# Swapping interface residues in an Fv against a DUF4258 protein

The target is a DUF4258 domain-containing protein from a Bacillota bacterium.

Target sequence: MISEAFIRTCAKHDRLVLSKHALHKMSKEGITYEQVREAIVSGGVMETQHFGKDTKVLFQQGGDRGPEFYVVVAACDPPDVVTVCRVWEDVWALSGQTLKRR

Starting Fv, numbered sequentially along each chain: VH: EVQLVESGGGLMRPGGSLKLSCAASGFTFSDYGMSWVRQTPEKRLEWVAYISSSGSRTYYADTEKGRFTISRDNAKNTLYLQLSSLKIEDTAMYYCVRLGSPYSKDAYWGQGTSVTVSS VL: DIKMTQSPSSMYASLGERVTFTCKASQDIHKQVSWFQQRPGKSPKTLIYRADKLADGVPSRFSGSGSGQDYSLTISSLEYEDMGVYFCLQGIGKHQTFGGGTKLELK

Backbone model:
């Protein structure tokens, strides 16, 4: 079973795979690899999504003010960055320091 | 000292099968994803297959189309590549590569084992 | 798959010269590139990872740079032992792609 801690450790050691879709989204949104890595290393977990045998963990951008994006990571070995998404306030709201789906 | 020692290469006819092995030592084998990379007679490098540290995930180059199977035995510190339905274009030096991610500083290449496919 | 184009296919240089290798990706790869050296008769060895980070034990005369689609490897002052073939690699997504290599020969 792939844990959140395993995913964060892999990110800390640059052991991530980035999908072509994630790279496209990163280019389109102006999000760098280091921002993605930092979000996985130290960002809060917004959701863990289970679809059949697939598990995805959503990591919000860590930071000093409300997060502007989040990273979707497939819980596998090595972790696969599936996409990055900008935060839309009509979908997500802060509850404390963590984004929650409305 | 990290060591990766490939074996099992040889001369084969088209359509044949061959199992390559890679004995690993000098590091915790089960902590690393592993790859097979081959170098053609024209000296081009081609990635063949990847297997995750636990063995739970495998990926293959499209050109293999199910002809090759990567596997590992973490108790024996050994990586395998089963080659089937061999073609002349599979002729290459096959390298065992320690590679958890292609971008990590942890990459280490073995000595290679030669596979020749000819009629 | 993302294609990696290396140029030139070969080059000649003298000891002490500054030598630069280039690699172009078919799309922005966000510095997800490694550089490898293969000395004659040897297996490849990692020089640079994540575009600009020096691997352990690699001499400081090697450096990497670049962003977006364009990346380079530089040897600040060529030494005799630097002869060989240099490859770039990206492994974005689930598939890995090598450049075609650049052979470095002594003048």
């Amino acid at each position: 079973m792939i844990s959140e801690a395993f995913i964060r450790t892999c990110a800390k050691h640059d052991r991530l795979v980035l999908s072509k879709h994630a790279l496209h989204k990163m280019s389109k949104e102006g999000i760098t690899y280091e921002q993605v890595r930092e979000a996985i290393v130290s960002g809060g977990v917004m959701e863990t999504q289970h679809f059949g045998k697939d598990t995805k963990v959503l990591f919000q951008q860590g930071g000093d003010r409300g997060p502007e994006f989040y990273v979707v990571v497939a819980a596998c070995d090595p972790p696969d960055v599936v996409t990055v998404c900008r935060v839309w306030e009509d979908v997500w709201a802060l509850s404390g320091q963590t984004l929650k789906r409305r | 000292e990290v060591q990766l020692v490939e074996s099992g290469g040889g001369l084969m006819r088209p359509g044949g099968s061959l199992k390559l092995s890679c004995a690993a030592s000098g590091f915790t084998f089960s902590d690393y994803g592993m790859s097979w990379v081959r170098q053609t007679p024209e000296k081009r490098l081609e990635w063949v297959a990847y297997i995750s540290s636990s063995g739970s995930r495998t990926y293959y180059a499209d050109t293999e189309k199910g002809r090759f199977t990567i596997s590992r035995d973490n108790a024996k510190n050994t990586l395998y590549l089963q080659l089937s339905s061999l073609k002349i274009e599979d002729t290459a030096m096959y390298y065992c590569v320690r590679l958890g991610s292609p971008y990590s500083k942890d990459a280490y290449w073995g000595q290679g084992t030669s596979v020749t496919v000819s009629s | 798959d993302i294609k990696m184009t290396q140029s030139p296919s070969s080059m000649y240089a003298s000891l002490g010269e500054r030598v630069t290798f280039t690699c172009k990706a078919s799309q922005d790869i966000h510095k997800q590139v490694s550089w490898f050296q293969q000395r004659p008769g040897k297996s490849p060895k990692t020089l640079i990872y994540r575009a600009d980070k020096l691997a352990d034990g690699v001499p400081s005369r090697f450096s990497g740079s670049g962003s977006g689609q364009d990346y380079s490897l530089t040897i600040s002052s060529l030494e005799y032992e630097d002869m060989g073939v240099y490859f770039c690699l990206q492994g974005i997504g689930k598939h890995q792609t090598f450049g075609g290599g650049t052979k470095l020969e002594l003048k």

The structures are modelled and every verdict on binding is a prediction drawn from them, not a measurement.

## Step 1: VH R57N and Y103P, VL H30W and Q32K

VH Arg57 starts against target Cys76, while VH Tyr103 has no steady partner. VL His30 rests on target Leu23 and Met26 and hydrogen-bonds to Ser27, and VL Gln32 lies against target Tyr33.

The modelled interaction gets much stronger, and this design becomes the template for further swaps. In a shifted pose, VH Asn57 hydrogen-bonds to the target's Asp77 backbone and VH Pro103 meets its Arg15. VL Trp30 covers target Met26, Thr32 and Tyr33, while VL Lys32 forms a salt bridge with target Asp14 and a hydrogen bond to Tyr33. Broader packing and charge pairing plausibly help, but no single swap can take the credit.

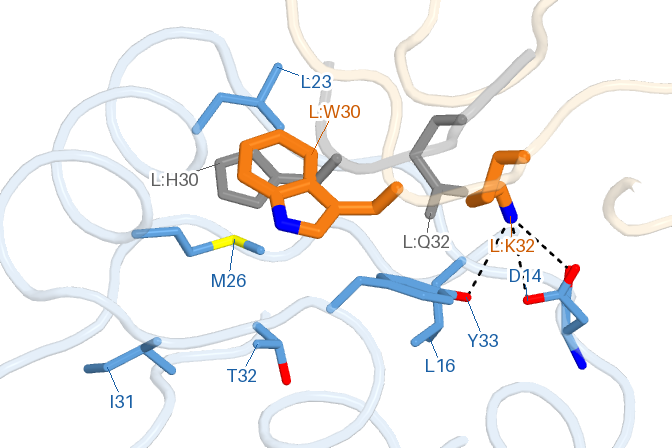
VL H30W and Q32K near target Asp14, Met26 and Tyr33, with old side chains gray, new ones orange and target residues blue. Dashes in these pictures mark polar contacts in a single prediction; the text goes by what most predictions agree on, which may be fewer bonds.

## Step 2: VH G33S

VH Gly33, in CDR-H1, makes no steady contact with the target.

Serine comes out ahead in the prediction and joins the template. It only grazes target Arg15 and Asp77, so the contacts explain little, though a small hydroxyl group may suit that charged spot.

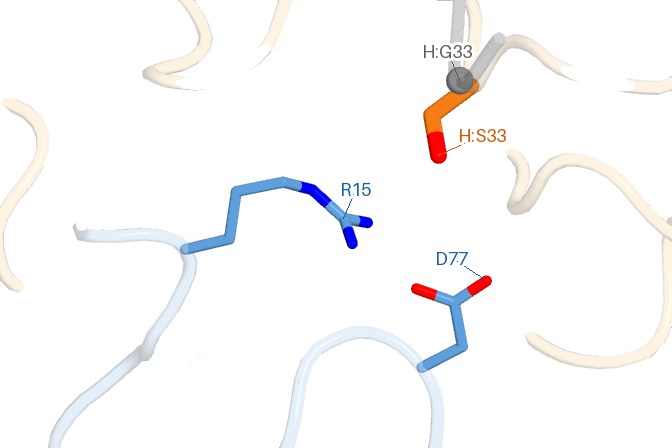
VH G33S beside target Arg15 and Asp77.

## Step 3: VH S33R

Arginine replaces the new VH Ser33, which lightly touches target Arg15 and Asp77.

The modelled interaction gets weaker, so serine stays. VH Arg33 forms a salt bridge with target Asp77 but puts its positive charge beside Arg15, which also loses its contact with VH Pro103. Repulsion and crowding probably outweigh the added bridge.

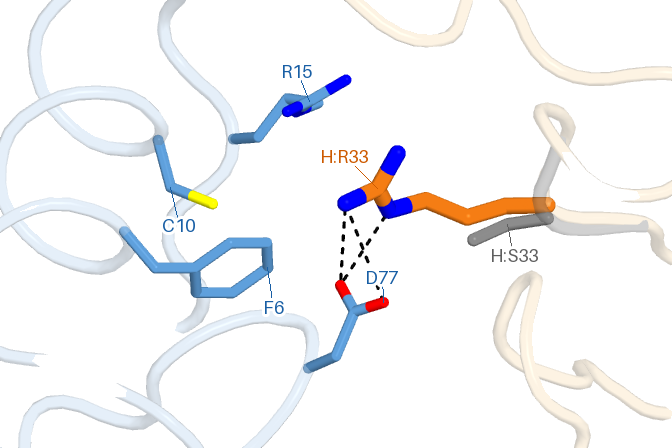
VH S33R with target Phe6, Cys10, Arg15 and Asp77.

## Step 4: VL K94I

In CDR-L3, VL Lys94 lies along target Val17 and forms a salt bridge with Asp80.

Isoleucine falls far behind in the prediction and is dropped. It keeps the Val17 contact but cannot pair with the acid. The pose shifts, VH Ser52 and Asn57 lose contacts with target Asp77, and new salt bridges to target Lys20 do not compensate. The lysine's charge likely helps anchor the pose.

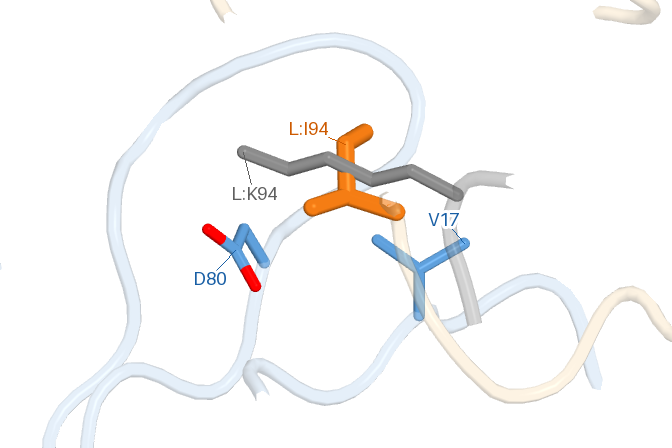
VL K94I next to target Val17 and Asp80.

## Step 5: VL G93T

The neighbouring VL Gly93 just brushes target Val17 and Leu18.

With threonine the modelled interaction gets stronger, and the template takes the swap. Its own contacts remain faint, now including target Leu23. Elsewhere, VH Tyr50 gains a hydrogen bond to target Arg15 and packing against Asp77, while VH Ser101 loosens from Arg15. Replacing flexible glycine with a branched residue may steady the loop and help indirectly.

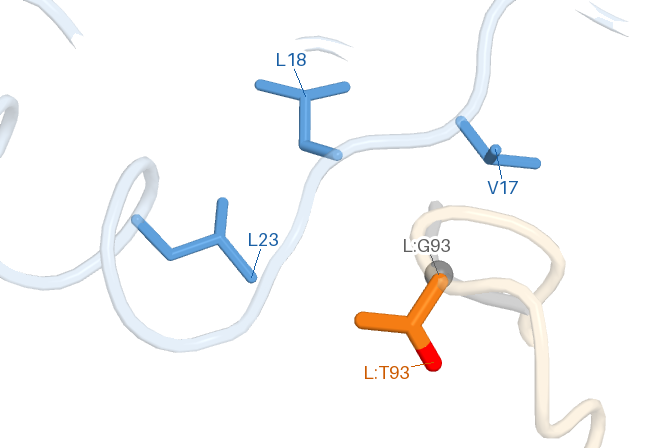
VL G93T near target Val17, Leu18 and Leu23.

## Step 6: VH S52G, Y59K and P103E, VL W30M

VH Ser52 sits against target Asp77, VH Tyr59 skims target Cys76 to Pro78, and VH Pro103 meets target Arg15. VL Trp30 covers target Met26, Thr32 and Tyr33.

This set comes out far behind in the prediction and is discarded. The model finds no reliable pose, so there are no new contacts to interpret and no way to apportion blame.

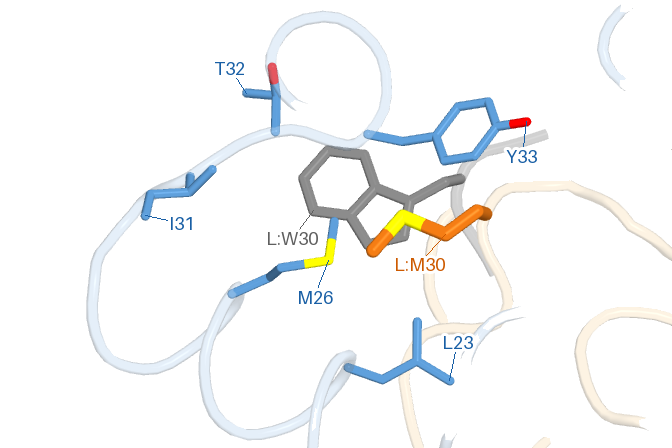
VL W30M with target Leu23, Met26, Thr32 and Tyr33.

## Step 7: VH S52L, S101M and P102L, VL K94R

VH Ser52 contacts target Asp77. In CDR-H3, VH Ser101 grazes target His13 and Arg15, and VH Pro102 rests on target Asp14. VL Lys94 holds target Val17 and Asp80.

The result is a weaker modelled interaction, and the template stands. VL Arg94 keeps the salt bridge, while VH Leu52, Met101 and Leu102 meet target Asp77, Pro78 and Arg15 respectively. However, the pose moves and VH Ser33 and Tyr50 lose their hydrogen bonds to the target, perhaps to make room for the added bulk.

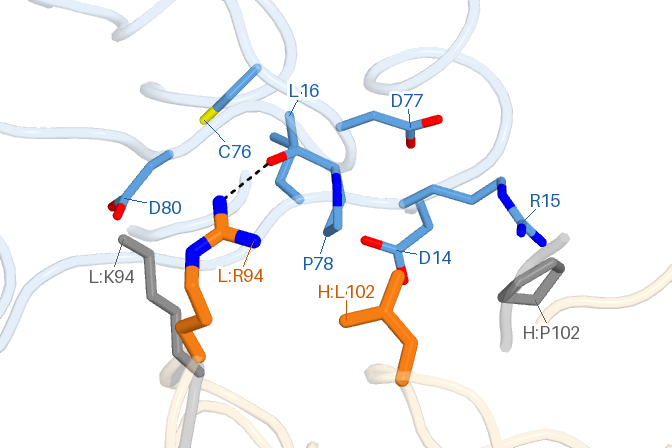
VL K94R and VH P102L among target Asp14, Arg15, Pro78 and Asp80.

## Step 8: VH N57Q and P102H, VL W30I and K94V

VH Asn57 bonds to the target's Asp77 backbone and VH Pro102 touches its Asp14. VL Trp30 spans target Met26, Thr32 and Tyr33, and VL Lys94 pairs with target Asp80.

The prediction puts this variant far behind the template. VH Gln57 lacks the backbone bond, VH His102 only skims target Arg15, VL Ile30 reaches just target Leu23 and Tyr33, and VL Val94 has no salt bridge. That last loss echoes step 4, though any of the four swaps may contribute.

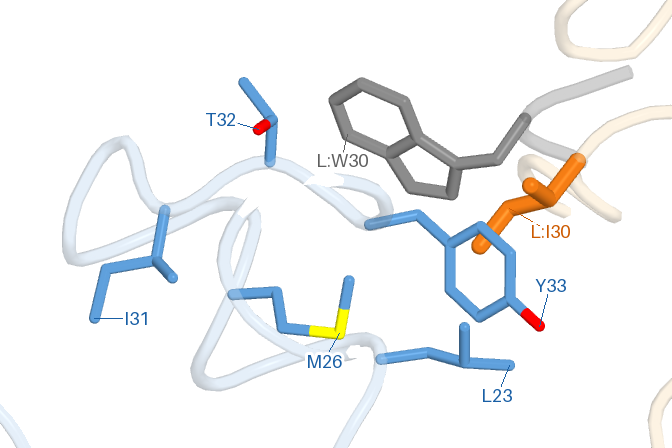
VL W30I near target Leu23, Met26, Thr32 and Tyr33.

## Step 9: VH P103N

VH Pro103, in CDR-H3, leans on target Arg15.

The modelled interaction is essentially unchanged, and the template keeps proline. VH Asn103 finds no steady partner, and VH Ser33 and Tyr50 lose their hydrogen bonds to target Arg15, while VL Asp1 gains one to target Lys20. The Arg15 contacts appear either modest in value or replaceable.

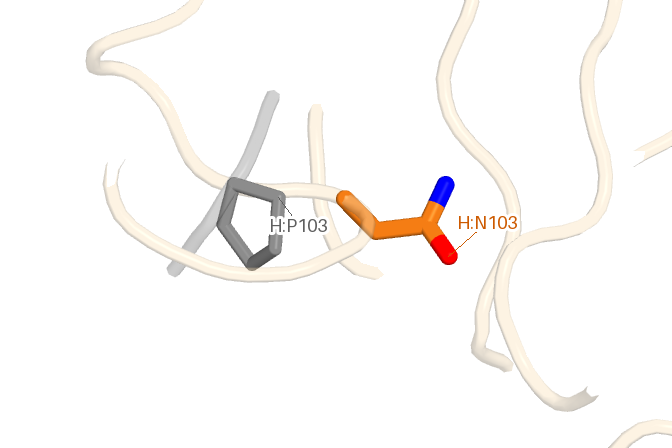
VH P103N, with the old binder laid onto the new pose and no target residue close enough to draw.

## Step 10: VH S52R

The small VH Ser52, in CDR-H2, sits directly against target Asp77.

Arginine makes the modelled interaction much weaker and is not kept. It forms a salt bridge with Asp77, but VH Tyr50 and Asn57 both lose their hydrogen bonds to that residue's backbone. A long side chain seems to disrupt the close fit, even when its charge is complementary.

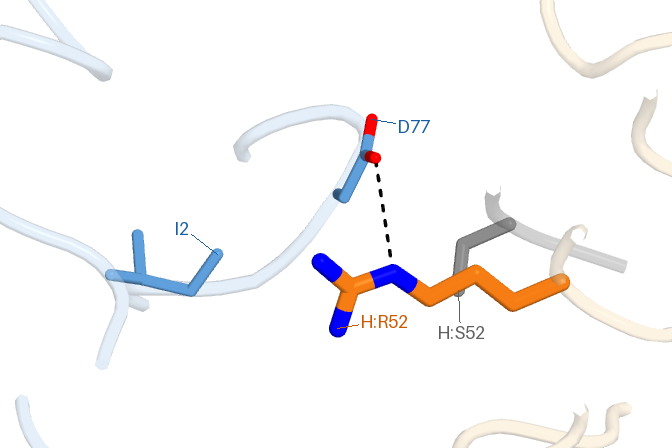
VH S52R with target Ile2 and Asp77.

## Step 11: VH N57R

This swap restores the starting residue in place of VH Asn57, which contacts target Cys76 and Asp77 and bonds to the latter's backbone.

The reversion lands far behind in the prediction, so asparagine remains. VH Arg57 still touches target Cys76 but bonds to the Ala75 backbone instead, and other VH contacts with target Asp14 and Arg15 disappear. The shorter asparagine probably seats the loop better, which suggests it contributes to the gain in step 1.

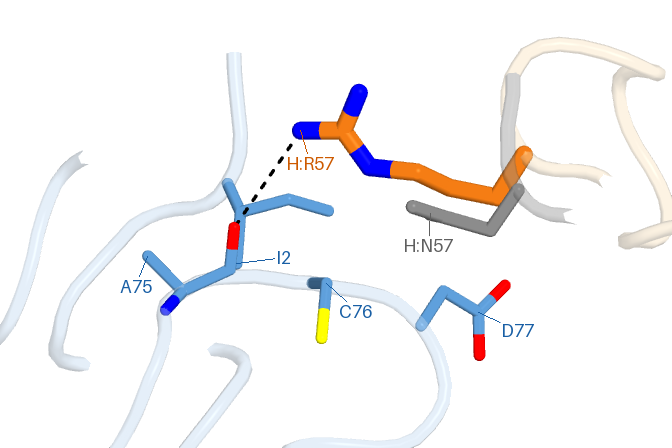
VH N57R beside target Ala75, Cys76 and Asp77.

## Step 12: VH N57F, VL Q27V, K32A and T93I

VH Asn57 holds the target's Asp77 backbone, and VL Lys32 makes polar links to target Asp14, Leu16 and Tyr33. VL Gln27 and Thr93 make only glancing contacts, both including target Leu23.

The variant comes out about level in the prediction, leaving the template as it is. VH Phe57 lies against target Ile2, Cys76 and Asp77. VL Val27 and Ala32 have no steady partners, VL Ile93 stays peripheral, and VL Ile92 gains target Tyr33. New nonpolar packing may offset the lost polar bonds.

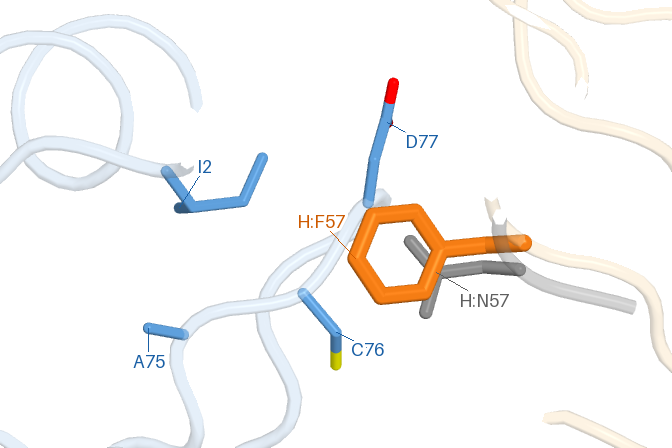
VH N57F near target Ile2, Cys76 and Asp77.

## Step 13: VH Y50S

VH Tyr50, in CDR-H2, hydrogen-bonds to target Arg15 and the Asp77 backbone, and presses against Asp77 and Pro78.

The modelled interaction holds roughly steady, and tyrosine stays in the template. VH Ser50 makes no lasting contact, but VH Tyr59 picks up a bond to the target's Asp77 backbone. That substitute may explain why such a well-connected ring can be spared.

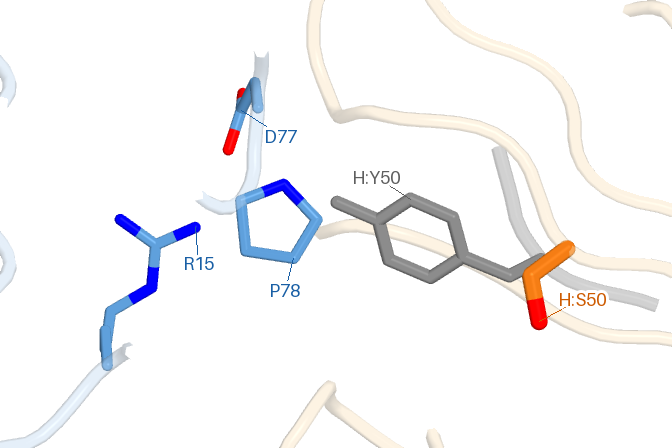
VH Y50S with target Arg15, Asp77 and Pro78.

## Step 14: VH S52N and S53Q, VL G91R and T93L

VH Ser52 contacts target Asp77, which VH Ser53 only grazes. VL Gly91 and Thr93 lightly touch the target loop around Val17.

Together these swaps leave the modelled interaction much weaker, and none is retained. VL Leu93 settles against target Leu18, Lys20 and Leu23, but VL Arg91 finds no target partner. VH Asn52 and Gln53 add nothing new, and VH Tyr50 loses contacts with target Arg15 and Asp77. Enlarging small residues may disturb the fit, though the culprit is unclear.

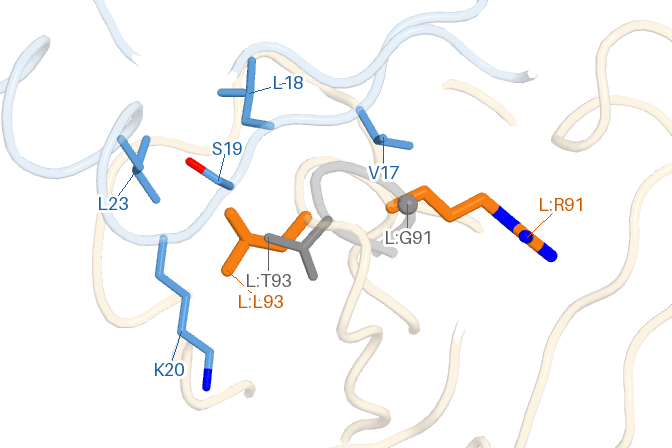
VL T93L and G91R near target Val17, Leu18, Lys20 and Leu23.

## Step 15: VH Y50S, S52R and P102Y, VL K32S

VH Tyr50 and Ser52 both contact target Asp77, while VH Pro102 and VL Lys32 both engage target Asp14.

In the prediction this combination trails the template by a wide margin, and no trustworthy pose emerges. VH S52R is a reasonable suspect given step 10, but the other swaps cannot be cleared.

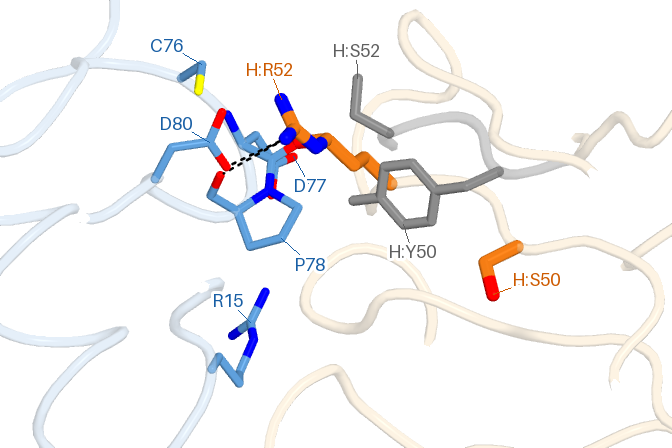
VH S52R and Y50S with target Arg15, Cys76, Asp77 and Pro78.

## Step 16: VH Y59V and S101Y, VL W30N and K94R

VH Tyr59 skims target Cys76 to Pro78, and VH Ser101 brushes target His13 and Arg15. VL Trp30 covers target Met26, Thr32 and Tyr33, and VL Lys94 pairs with target Asp80.

The modelled interaction gets far weaker, so the template is unchanged. VH Val59 loses touch, VH Tyr101 reaches target Val17 and Pro78, and VL Arg94 preserves the salt bridge. VL Asn30 retains only target Tyr33, making the missing tryptophan one plausible cause.

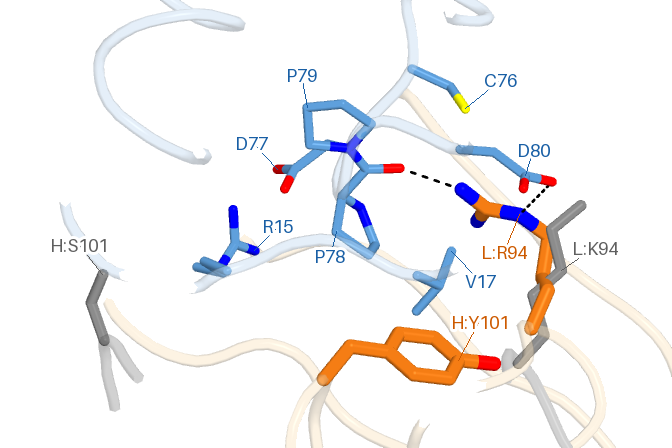
VL K94R and VH S101Y near target Val17, Pro78 and Asp80.

## Step 17: VL W30S

Here VL Trp30, the CDR-L1 residue lying across target Met26, Thr32 and Tyr33, is swapped alone.

Serine comes out behind in the prediction, and tryptophan stays. Only the Tyr33 contact survives, which suggests that the broad indole ring covers surface a small polar side chain cannot reach.

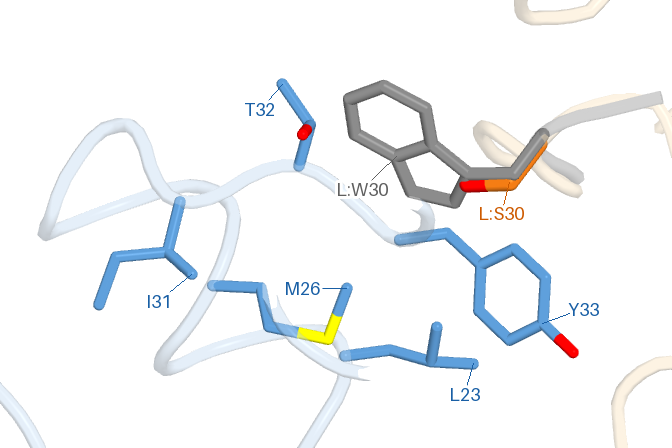
VL W30S beside target Met26, Thr32 and Tyr33.

## What the predictions favor

The best design is the template from step 5, predicted to be far ahead of the start. It carries VH G33S, R57N and Y103P with VL H30W, Q32K and G93T.

Final sequence: VH: EVQLVESGGGLMRPGGSLKLSCAASGFTFSDYSMSWVRQTPEKRLEWVAYISSSGSNTYYADTEKGRFTISRDNAKNTLYLQLSSLKIEDTAMYYCVRLGSPPSKDAYWGQGTSVTVSS VL: DIKMTQSPSSMYASLGERVTFTCKASQDIWKKVSWFQQRPGKSPKTLIYRADKLADGVPSRFSGSGSGQDYSLTISSLEYEDMGVYFCLQGITKHQTFGGGTKLELK

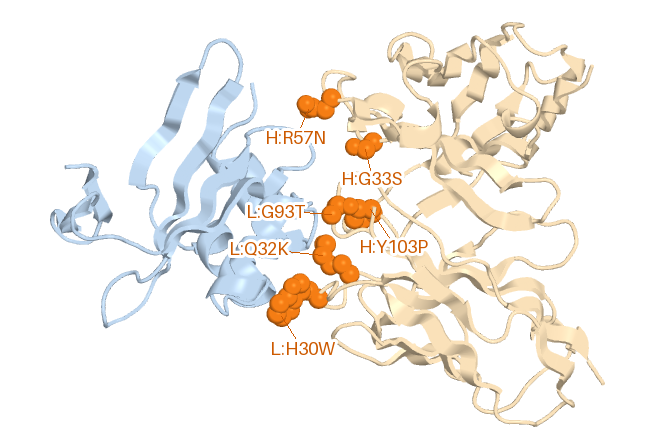
The whole final complex, with the target pale blue, the binder pale orange and side chains that differ from the start as orange spheres.

On VL, the predictions favor a broad aromatic at position 30 over target Met26, Thr32 and Tyr33, a lysine at 94 to pair with target Asp80, and threonine over glycine at 93. VL Arg50 pairs with target Asp14 and Glu34, and VL Ile92 makes a backbone hydrogen bond with target Leu18. VL Lys32 also serves Asp14, though its loss is tolerated alongside other swaps.

On VH, they favor compact polar residues around target Arg15 and Asp77: serine at 33 and 52, and asparagine at 57. Phenylalanine at 57 is tolerated in one combination, and VH Tyr50 and Pro103 can give way to serine and asparagine respectively with little predicted change.

The swaps to avoid are those that remove the charge at VL 94, shrink VL Trp30, or put arginine at VH 33, 52 or 57. In these models, target Asp77 is better served by close packing and hydrogen bonds to its backbone than by an added salt bridge.